Scientist: The target is a YdhG-like domain-containing protein from the Terrabacteria group, and the binder is a helical minibinder of 74 residues.

The target sequence: MNEIDQYILQYPLELQHKLQEIRNIIKEAAPEATEKISWRMPTFYLNGNLVHFALHKAHIGFYPGAEGVEQFKHKLGDYKYSKGAIQFPLSKPLPKELITEIVKFRVVENNNK

The starting binder: SEEEELMAFFEELAGLSEDELKAVARADDPETHSKVEQLMEFFDENENMSAEEEAAFATILNVFQKAEDEREQQ

In silico complex, binder last:
């Protein structure tokens, strides 16, 4: 059982399902990335830190880095964001296609380092 | 209190310019790394991170993880 499994298991079952959903979207977008905990958050790693995510009270915080947010800020619609973070409300379905695009962009960036 | 000290440390980092924050992250000071991890634990346990706090945290995270990546690339 890896560290991200342990992180997810600490929450109620419906929240586990949502966390597993975003985890799976990221895994599909970045099949070569490894999983770890960094900065106390689920982290995907591929030639450097790729993306992080964390559960907060009313949203999942998604941390694709400043370039990941900047490149995609025009596609975020009503999602709240900052320089390095995007908020996915727990009350809404996860935007699978958007998350996939952001992660694939970050994969290309990290592979070109 | 320990919480007040952690919040003062967070506010100090959040108030730094980008260049100052990069210098702190590149120094790779173990005490600083430990305090940043303690902030993560504090915010995780609190669950009530404000939008402003999350934005500052995300900036700090971005700078620190880039510094880690730079060290790993030699």

Where do they meet?

Colleague: On a patch of target strands and loops. The strands supply M41, H52 and Y63, and the loops supply W39, R40 and N49. The binder covers them mainly with its third and fourth helices. All structures and binding effects here are a model's predictions, plausible guesses rather than measurements.

Scientist: Call the best design so far the reference, beginning with this one. What does L61→H/D69→N do?

Colleague: Binder L61 rests against target W39, M41 and Y63, while D69 touches target G48, hydrogen-bonds to N49 and forms a salt bridge with K113. Predicted affinity falls sharply, and no reliable pose emerges. Losing either hydrophobic packing or the charge pair could be responsible.

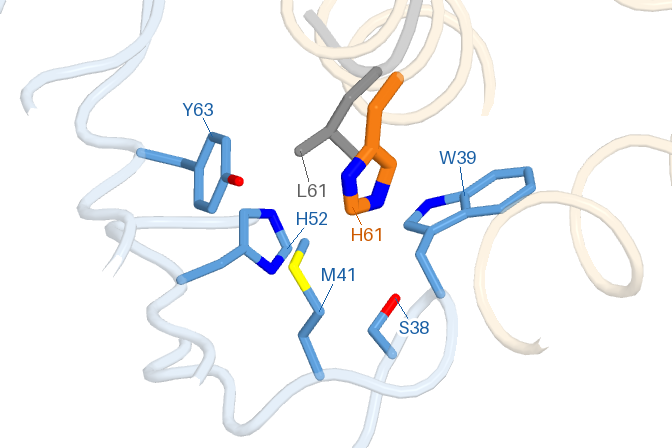
L61→H overlaid on the earlier pose near target W39, M41 and Y63, with the old side chain gray, the new one orange and target residues blue. Throughout, dashed lines are the polar contacts of just the one model drawn; the description keeps to bonds found in a majority of the models.

Scientist: What about E54→I/A58→F?

Colleague: Binder E54 hydrogen-bonds to target H59, Y63 and Q87, and A58 sits against target Y63, G84 and A85. The calculation strongly disfavors this design and cannot place it confidently. Isoleucine cannot make those bonds, and phenylalanine may crowd alanine's space.

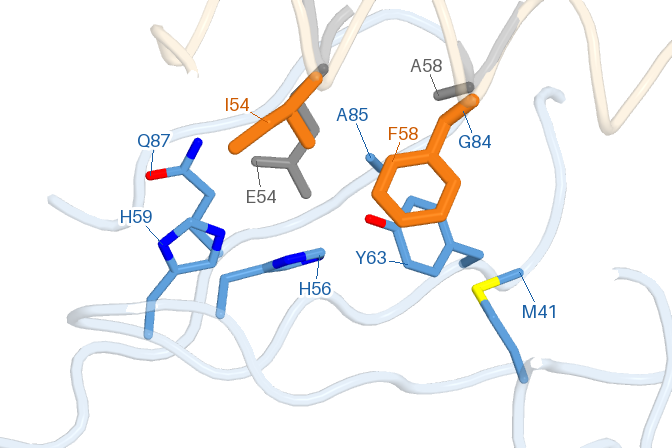
E54→I/A58→F overlaid on the earlier pose, among target H59, Y63, A85 and Q87.

Scientist: And E41→F/A58→L?

Colleague: Binder E41 forms a salt bridge with target R40, and A58 again lies by target Y63, G84 and A85. Predicted affinity is about the same, so the reference stays. The pose differs, though: F41 meets target H52, Y63, P64 and G65, while L58 meets target W39 and R40. That tells us little about either swap in the original arrangement.

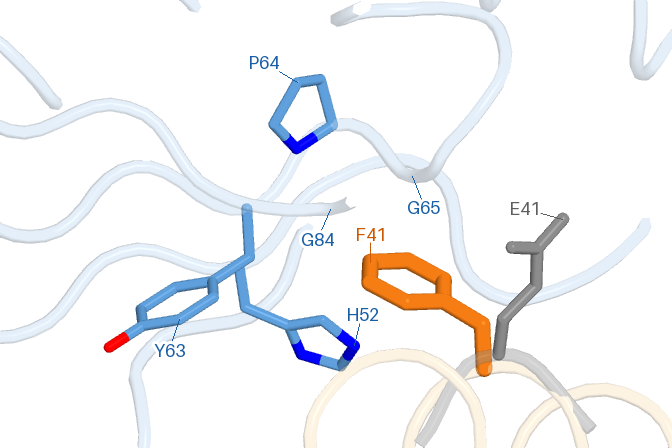
E41→F near target H52, Y63, P64 and G65, with the old binder overlaid on the new pose.

Scientist: How does F57→Y fare?

Colleague: Binder F57 lies against target M41 and Y63. With tyrosine, the design is predicted to bind far more weakly, and its placement is uncertain. The added hydroxyl may be buried without a hydrogen-bond partner.

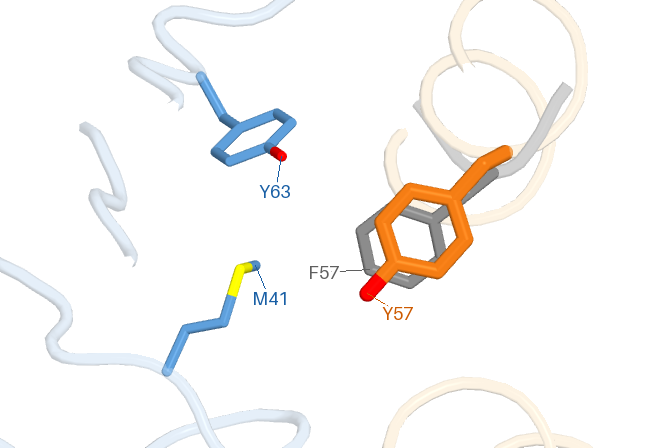
F57→Y beside target M41 and Y63.

Scientist: What happens with E54→F?

Colleague: This replaces the glutamate bonded to target H59, Y63 and Q87. Predicted affinity is much lower, with no dependable pose. In this reference, a ring apparently cannot make up for those polar contacts.

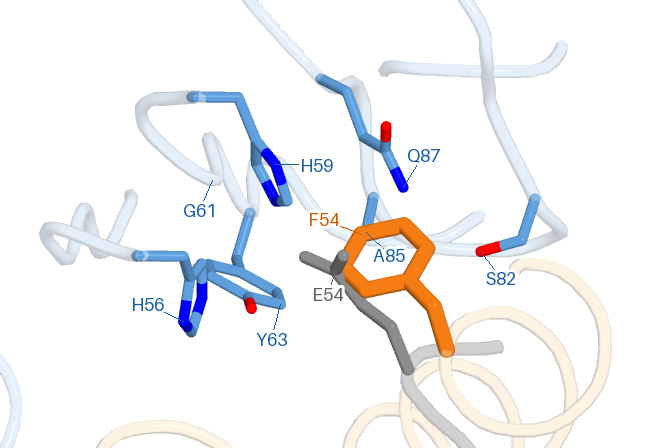
E54→F among target H59, Y63, S82, A85 and Q87.

Scientist: And D44→L/D69→N?

Colleague: Binder D44 only grazes target Y11 and L55, while D69 engages target G48, N49 and K113. Predicted affinity rises, making this the reference. L44 settles against target R40, A54 and H56, and N69 keeps the bonding to target N49 without the salt bridge. Elsewhere, binder E54 loses its bond to target H59, and binder Q65 trades its bond to target H52 for a backbone bond to N49. The leucine's new packing plausibly helps, though neither swap is isolated.

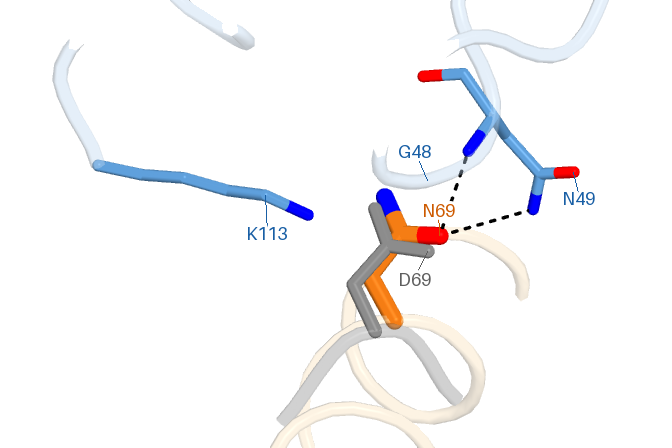
D69→N beside target G48, N49 and K113.

Scientist: From there, what does E54→F/L61→H do?

Colleague: Binder E54 now only brushes target H56, H59, Y63, S82 and Q87, while L61 still contacts target W39, M41 and Y63. The pair is favored by the calculation and carried forward. F54 lies against target S82, A85 and Q87, and H61 keeps leucine's partners while adding target H52.

Both swaps appear in earlier, strongly disfavored designs, so context matters. Perhaps L44 and N69 support a fit in which the glutamate has little left to lose, or perhaps the two new rings need each other.

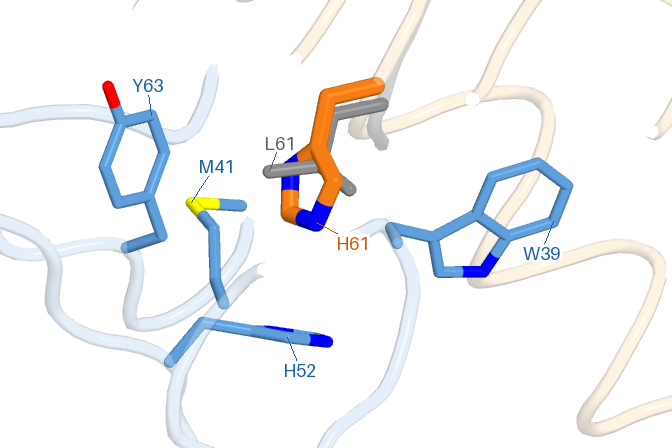
L61→H among target W39, M41, H52 and Y63.

Scientist: What about L44→I?

Colleague: Binder L44 nestles among target R40, M41, A54 and H56. Predicted affinity falls steeply, leaving no trustworthy pose. The isomers are similarly hydrophobic, so shape is the likely issue: isoleucine branches closer to the backbone.

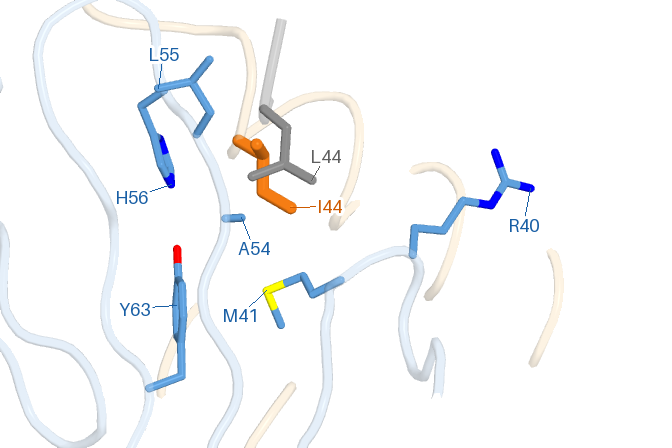
L44→I among target R40, M41, A54 and H56.

Scientist: And N62→L?

Colleague: Binder N62 hydrogen-bonds to the backbone of target A66. The swap is heavily disfavored by the calculation, and the pose is unresolved. Leucine is similar in size but probably leaves that backbone group without a partner.

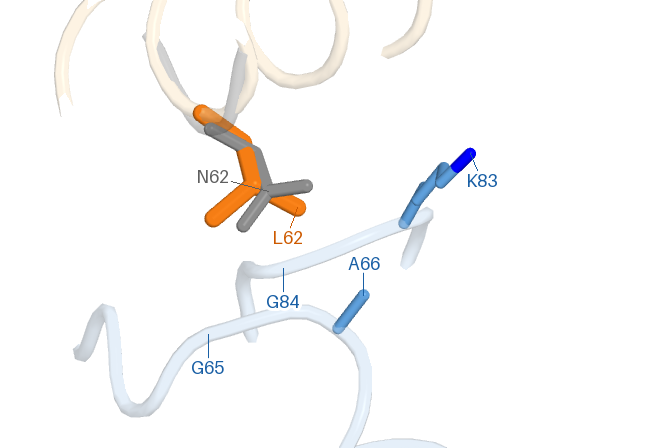
N62→L overlaid on the earlier pose, near target G65, A66, K83 and G84.

Scientist: How does Q65→N turn out?

Colleague: Binder Q65 touches target H52 and makes a backbone hydrogen bond to target N49. Predicted affinity is higher, and this becomes the reference. N65 contacts target W39 and N49, hydrogen-bonding to the latter. Binder F54 also reaches target Y81, while binder N69 gives up a bond to target N49. The shorter amide may simply fit this spot more closely.

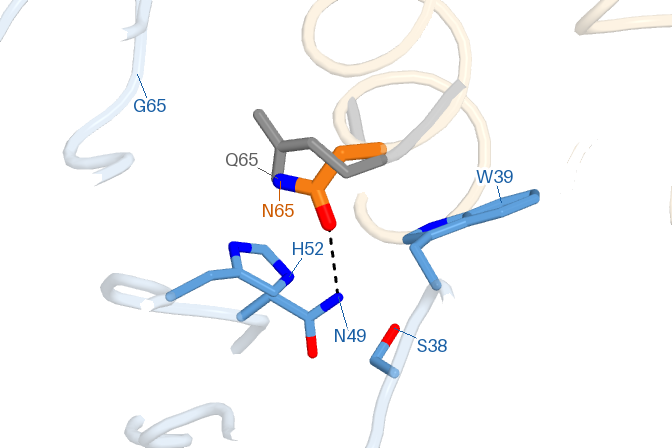
Q65→N near target W39, N49 and H52.

Scientist: What does M40→I do?

Colleague: Binder M40 makes only glancing contact with target W39. The design is predicted to bind more tightly and takes over as the reference. I40 rests against that tryptophan, although binder F57 loses contact with target H56. A compact, less flexible side chain may give the ring a steadier surface.

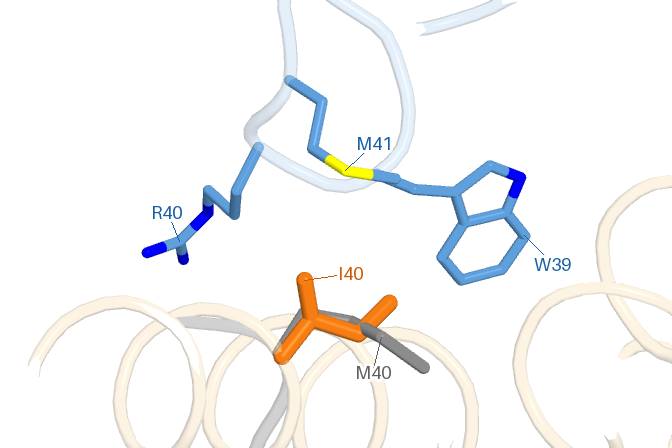
M40→I beside target W39, R40 and M41.

Scientist: And E37→M?

Colleague: Binder E37 lies along target W39 and R40, forming a salt bridge with the arginine. Predicted affinity falls. M37 touches both residues, and binder E68 gains packing against target W39, but the salt bridge is gone. That suggests the charge is worth keeping.

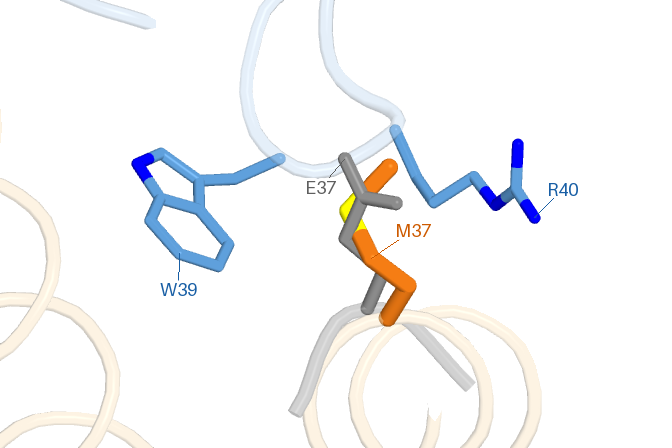
E37→M beside target W39 and R40.

Scientist: What about N65→F?

Colleague: In the reference, binder N65 touches target W39 and H52 and hydrogen-bonds to N49. Predicted affinity is far lower. F65 contacts target N49, H52 and G65, but loses the hydrogen bond and the tryptophan contact. Binder E72 also exchanges its bond to target Y45 for a salt bridge with K36. Taken with the glutamine result, this suggests the spot suits a short polar side chain.

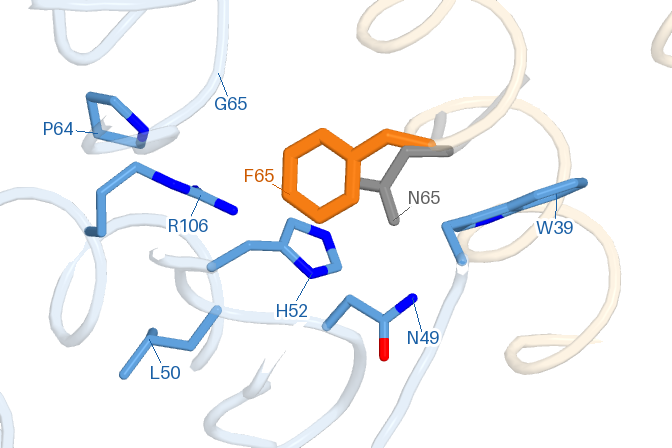
N65→F among target W39, N49, H52 and G65.

Scientist: How does F54→E/N69→D fare?

Colleague: Both swaps restore starting residues. Binder F54 covers target Y81, S82, A85 and Q87, while N69 touches target G48 and N49 and bonds to the latter's backbone. The design is predicted to bind much more weakly. E54 hydrogen-bonds to target Q87 and D69 keeps the backbone bond, but both positions lose their packing, which is the likely cost.

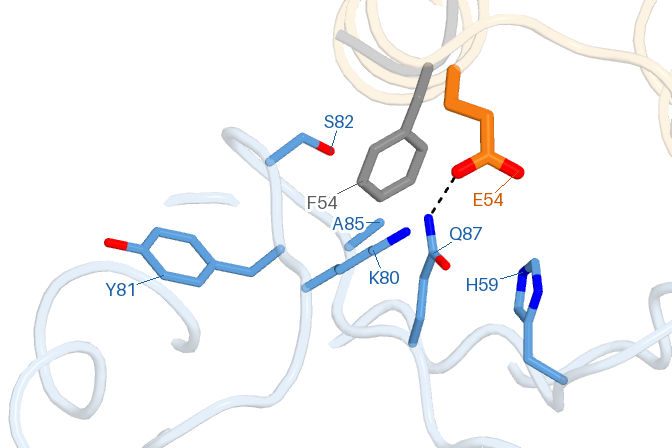
F54→E among target Y81, S82, A85 and Q87.

Scientist: And F43→T/N69→H?

Colleague: Binder F43 just skims target H56, and N69 sits against target G48 and N49. The calculation strongly disfavors the pair and finds no convincing pose. Histidine might fit that loop poorly, or threonine might unsettle the binder's own helix; the contacts don't decide it.

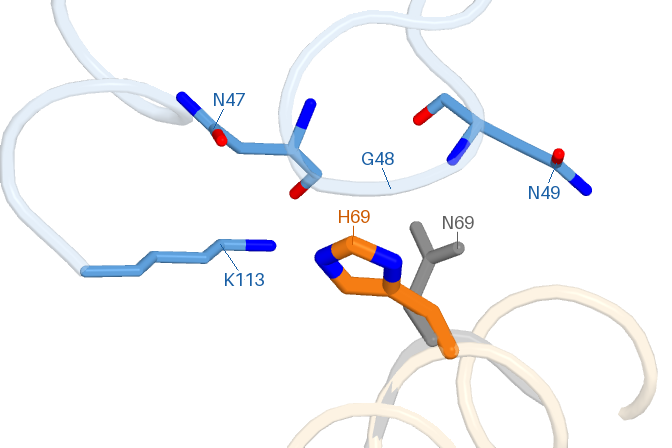
N69→H overlaid on the earlier pose, near target G48, N49 and K113.

Scientist: What happens with E45→K/N69→D?

Colleague: Binder E45 scarcely reaches target K57, and N69 has those same loop contacts. Predicted affinity is essentially unchanged, so the reference stands. K45 finds no lasting partner, D69 keeps the bond to the backbone of target N49, and binder H61 and N65 gain hydrogen bonds to target H52. Since aspartate is tolerated here, losing F54 is the likelier problem in F54→E/N69→D, though that remains an inference.

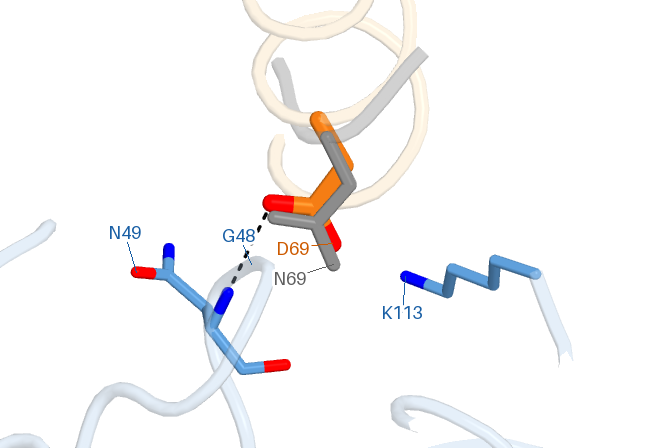
N69→D beside target G48, N49 and K113.

Scientist: And E45→H/N62→D?

Colleague: Binder E45 lies at the fringe by target K57, while N62 touches target A66 and bonds to its backbone. Predicted affinity holds about level, and neither swap is kept. H45 has no stable contact, and D62 preserves asparagine's interactions. Set beside the leucine result, this suggests that position 62 needs hydrogen bonding.

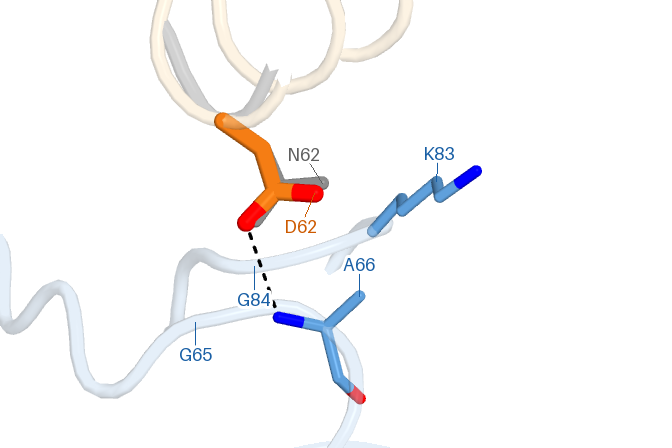
N62→D near target G65, A66, K83 and G84.

Scientist: What does F64→H do?

Colleague: Binder F64 leans on target W39. Predicted affinity falls a long way, and the binder has no well-defined placement. A smaller, more polar ring probably covers the tryptophan less well from this position.

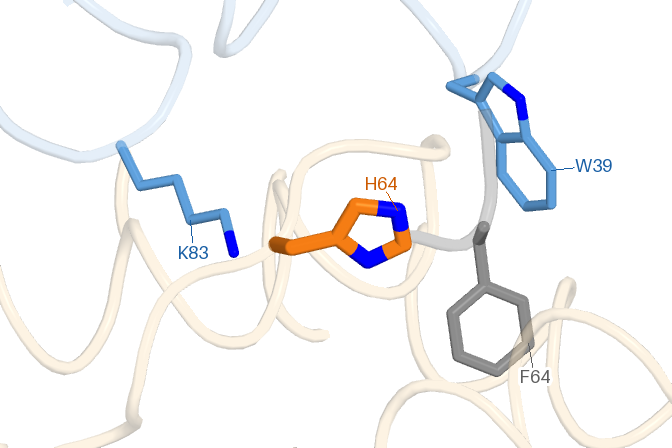
F64→H overlaid on the earlier pose, near target W39 and K83.

Scientist: And E18→R/F64→M?

Colleague: Binder E18, on the second helix, forms a salt bridge with target K83, and F64 contacts target W39. Predicted affinity is much lower, without a reliable pose. Arginine may repel the lysine, and methionine lacks phenylalanine's flat face. Either or both could matter.

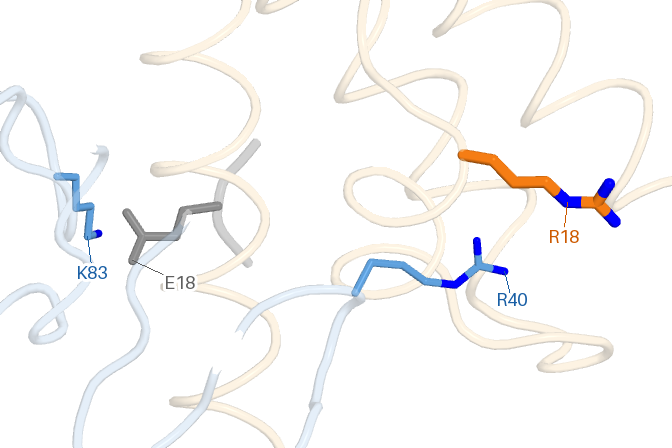
E18→R overlaid on the earlier pose, near target R40 and K83.

Scientist: Which design comes out best overall?

Colleague: The one carrying M40→I/D44→L/E54→F/L61→H/Q65→N/D69→N. Its predicted affinity is far higher than the starting binder's, and its interface is modelled with confidence.

Its sequence: SEEEELMAFFEELAGLSEDELKAVARADDPETHSKVEQLIEFFLENENMSAEEFAAFATIHNVFNKAENEREQQ

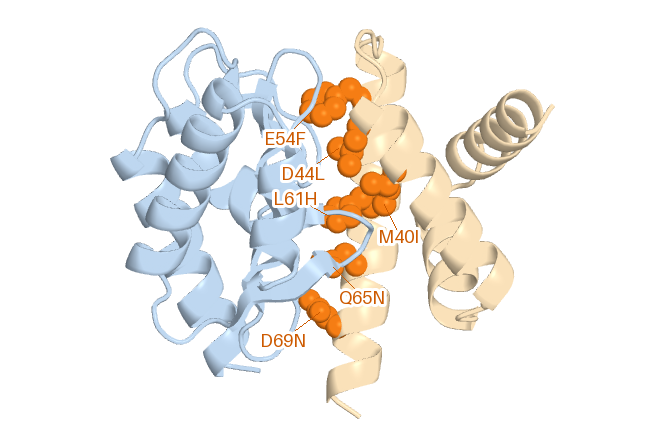
The whole final complex, with the target pale blue, the binder pale orange and side chains that differ from the start shown as orange spheres.

Scientist: So what does this target want from a binder?

Colleague: The predictions favor close packing around target W39, supplied by binder H33, V36, E37, I40, H61, F64 and N65. Isoleucine is preferred to methionine at 40, and phenylalanine to histidine at 64. Nearby, they favor leucine at 44 against target M41, A54 and H56, and phenylalanine at 57 against target Y63. Binder F54, over target Y81, S82, A85 and Q87, is favored together with H61 once L44 and N69 are present.

Along the fourth helix, they favor short hydrogen-bonding side chains: asparagine at 65 for target N49, and asparagine or apparently aspartate at 62 and 69 for the backbones of target A66 and N49. Glutamate at 37 suits target R40, and glutamate at 18 may likewise suit target K83. Binder position 45 seems permissive.

They disfavor removing the charge at 37, putting leucine at 62 or placing a bulky ring at 65. Even small changes in packed positions, such as shifting the branch at 44 or adding a hydroxyl at 57, are predicted to weaken binding greatly.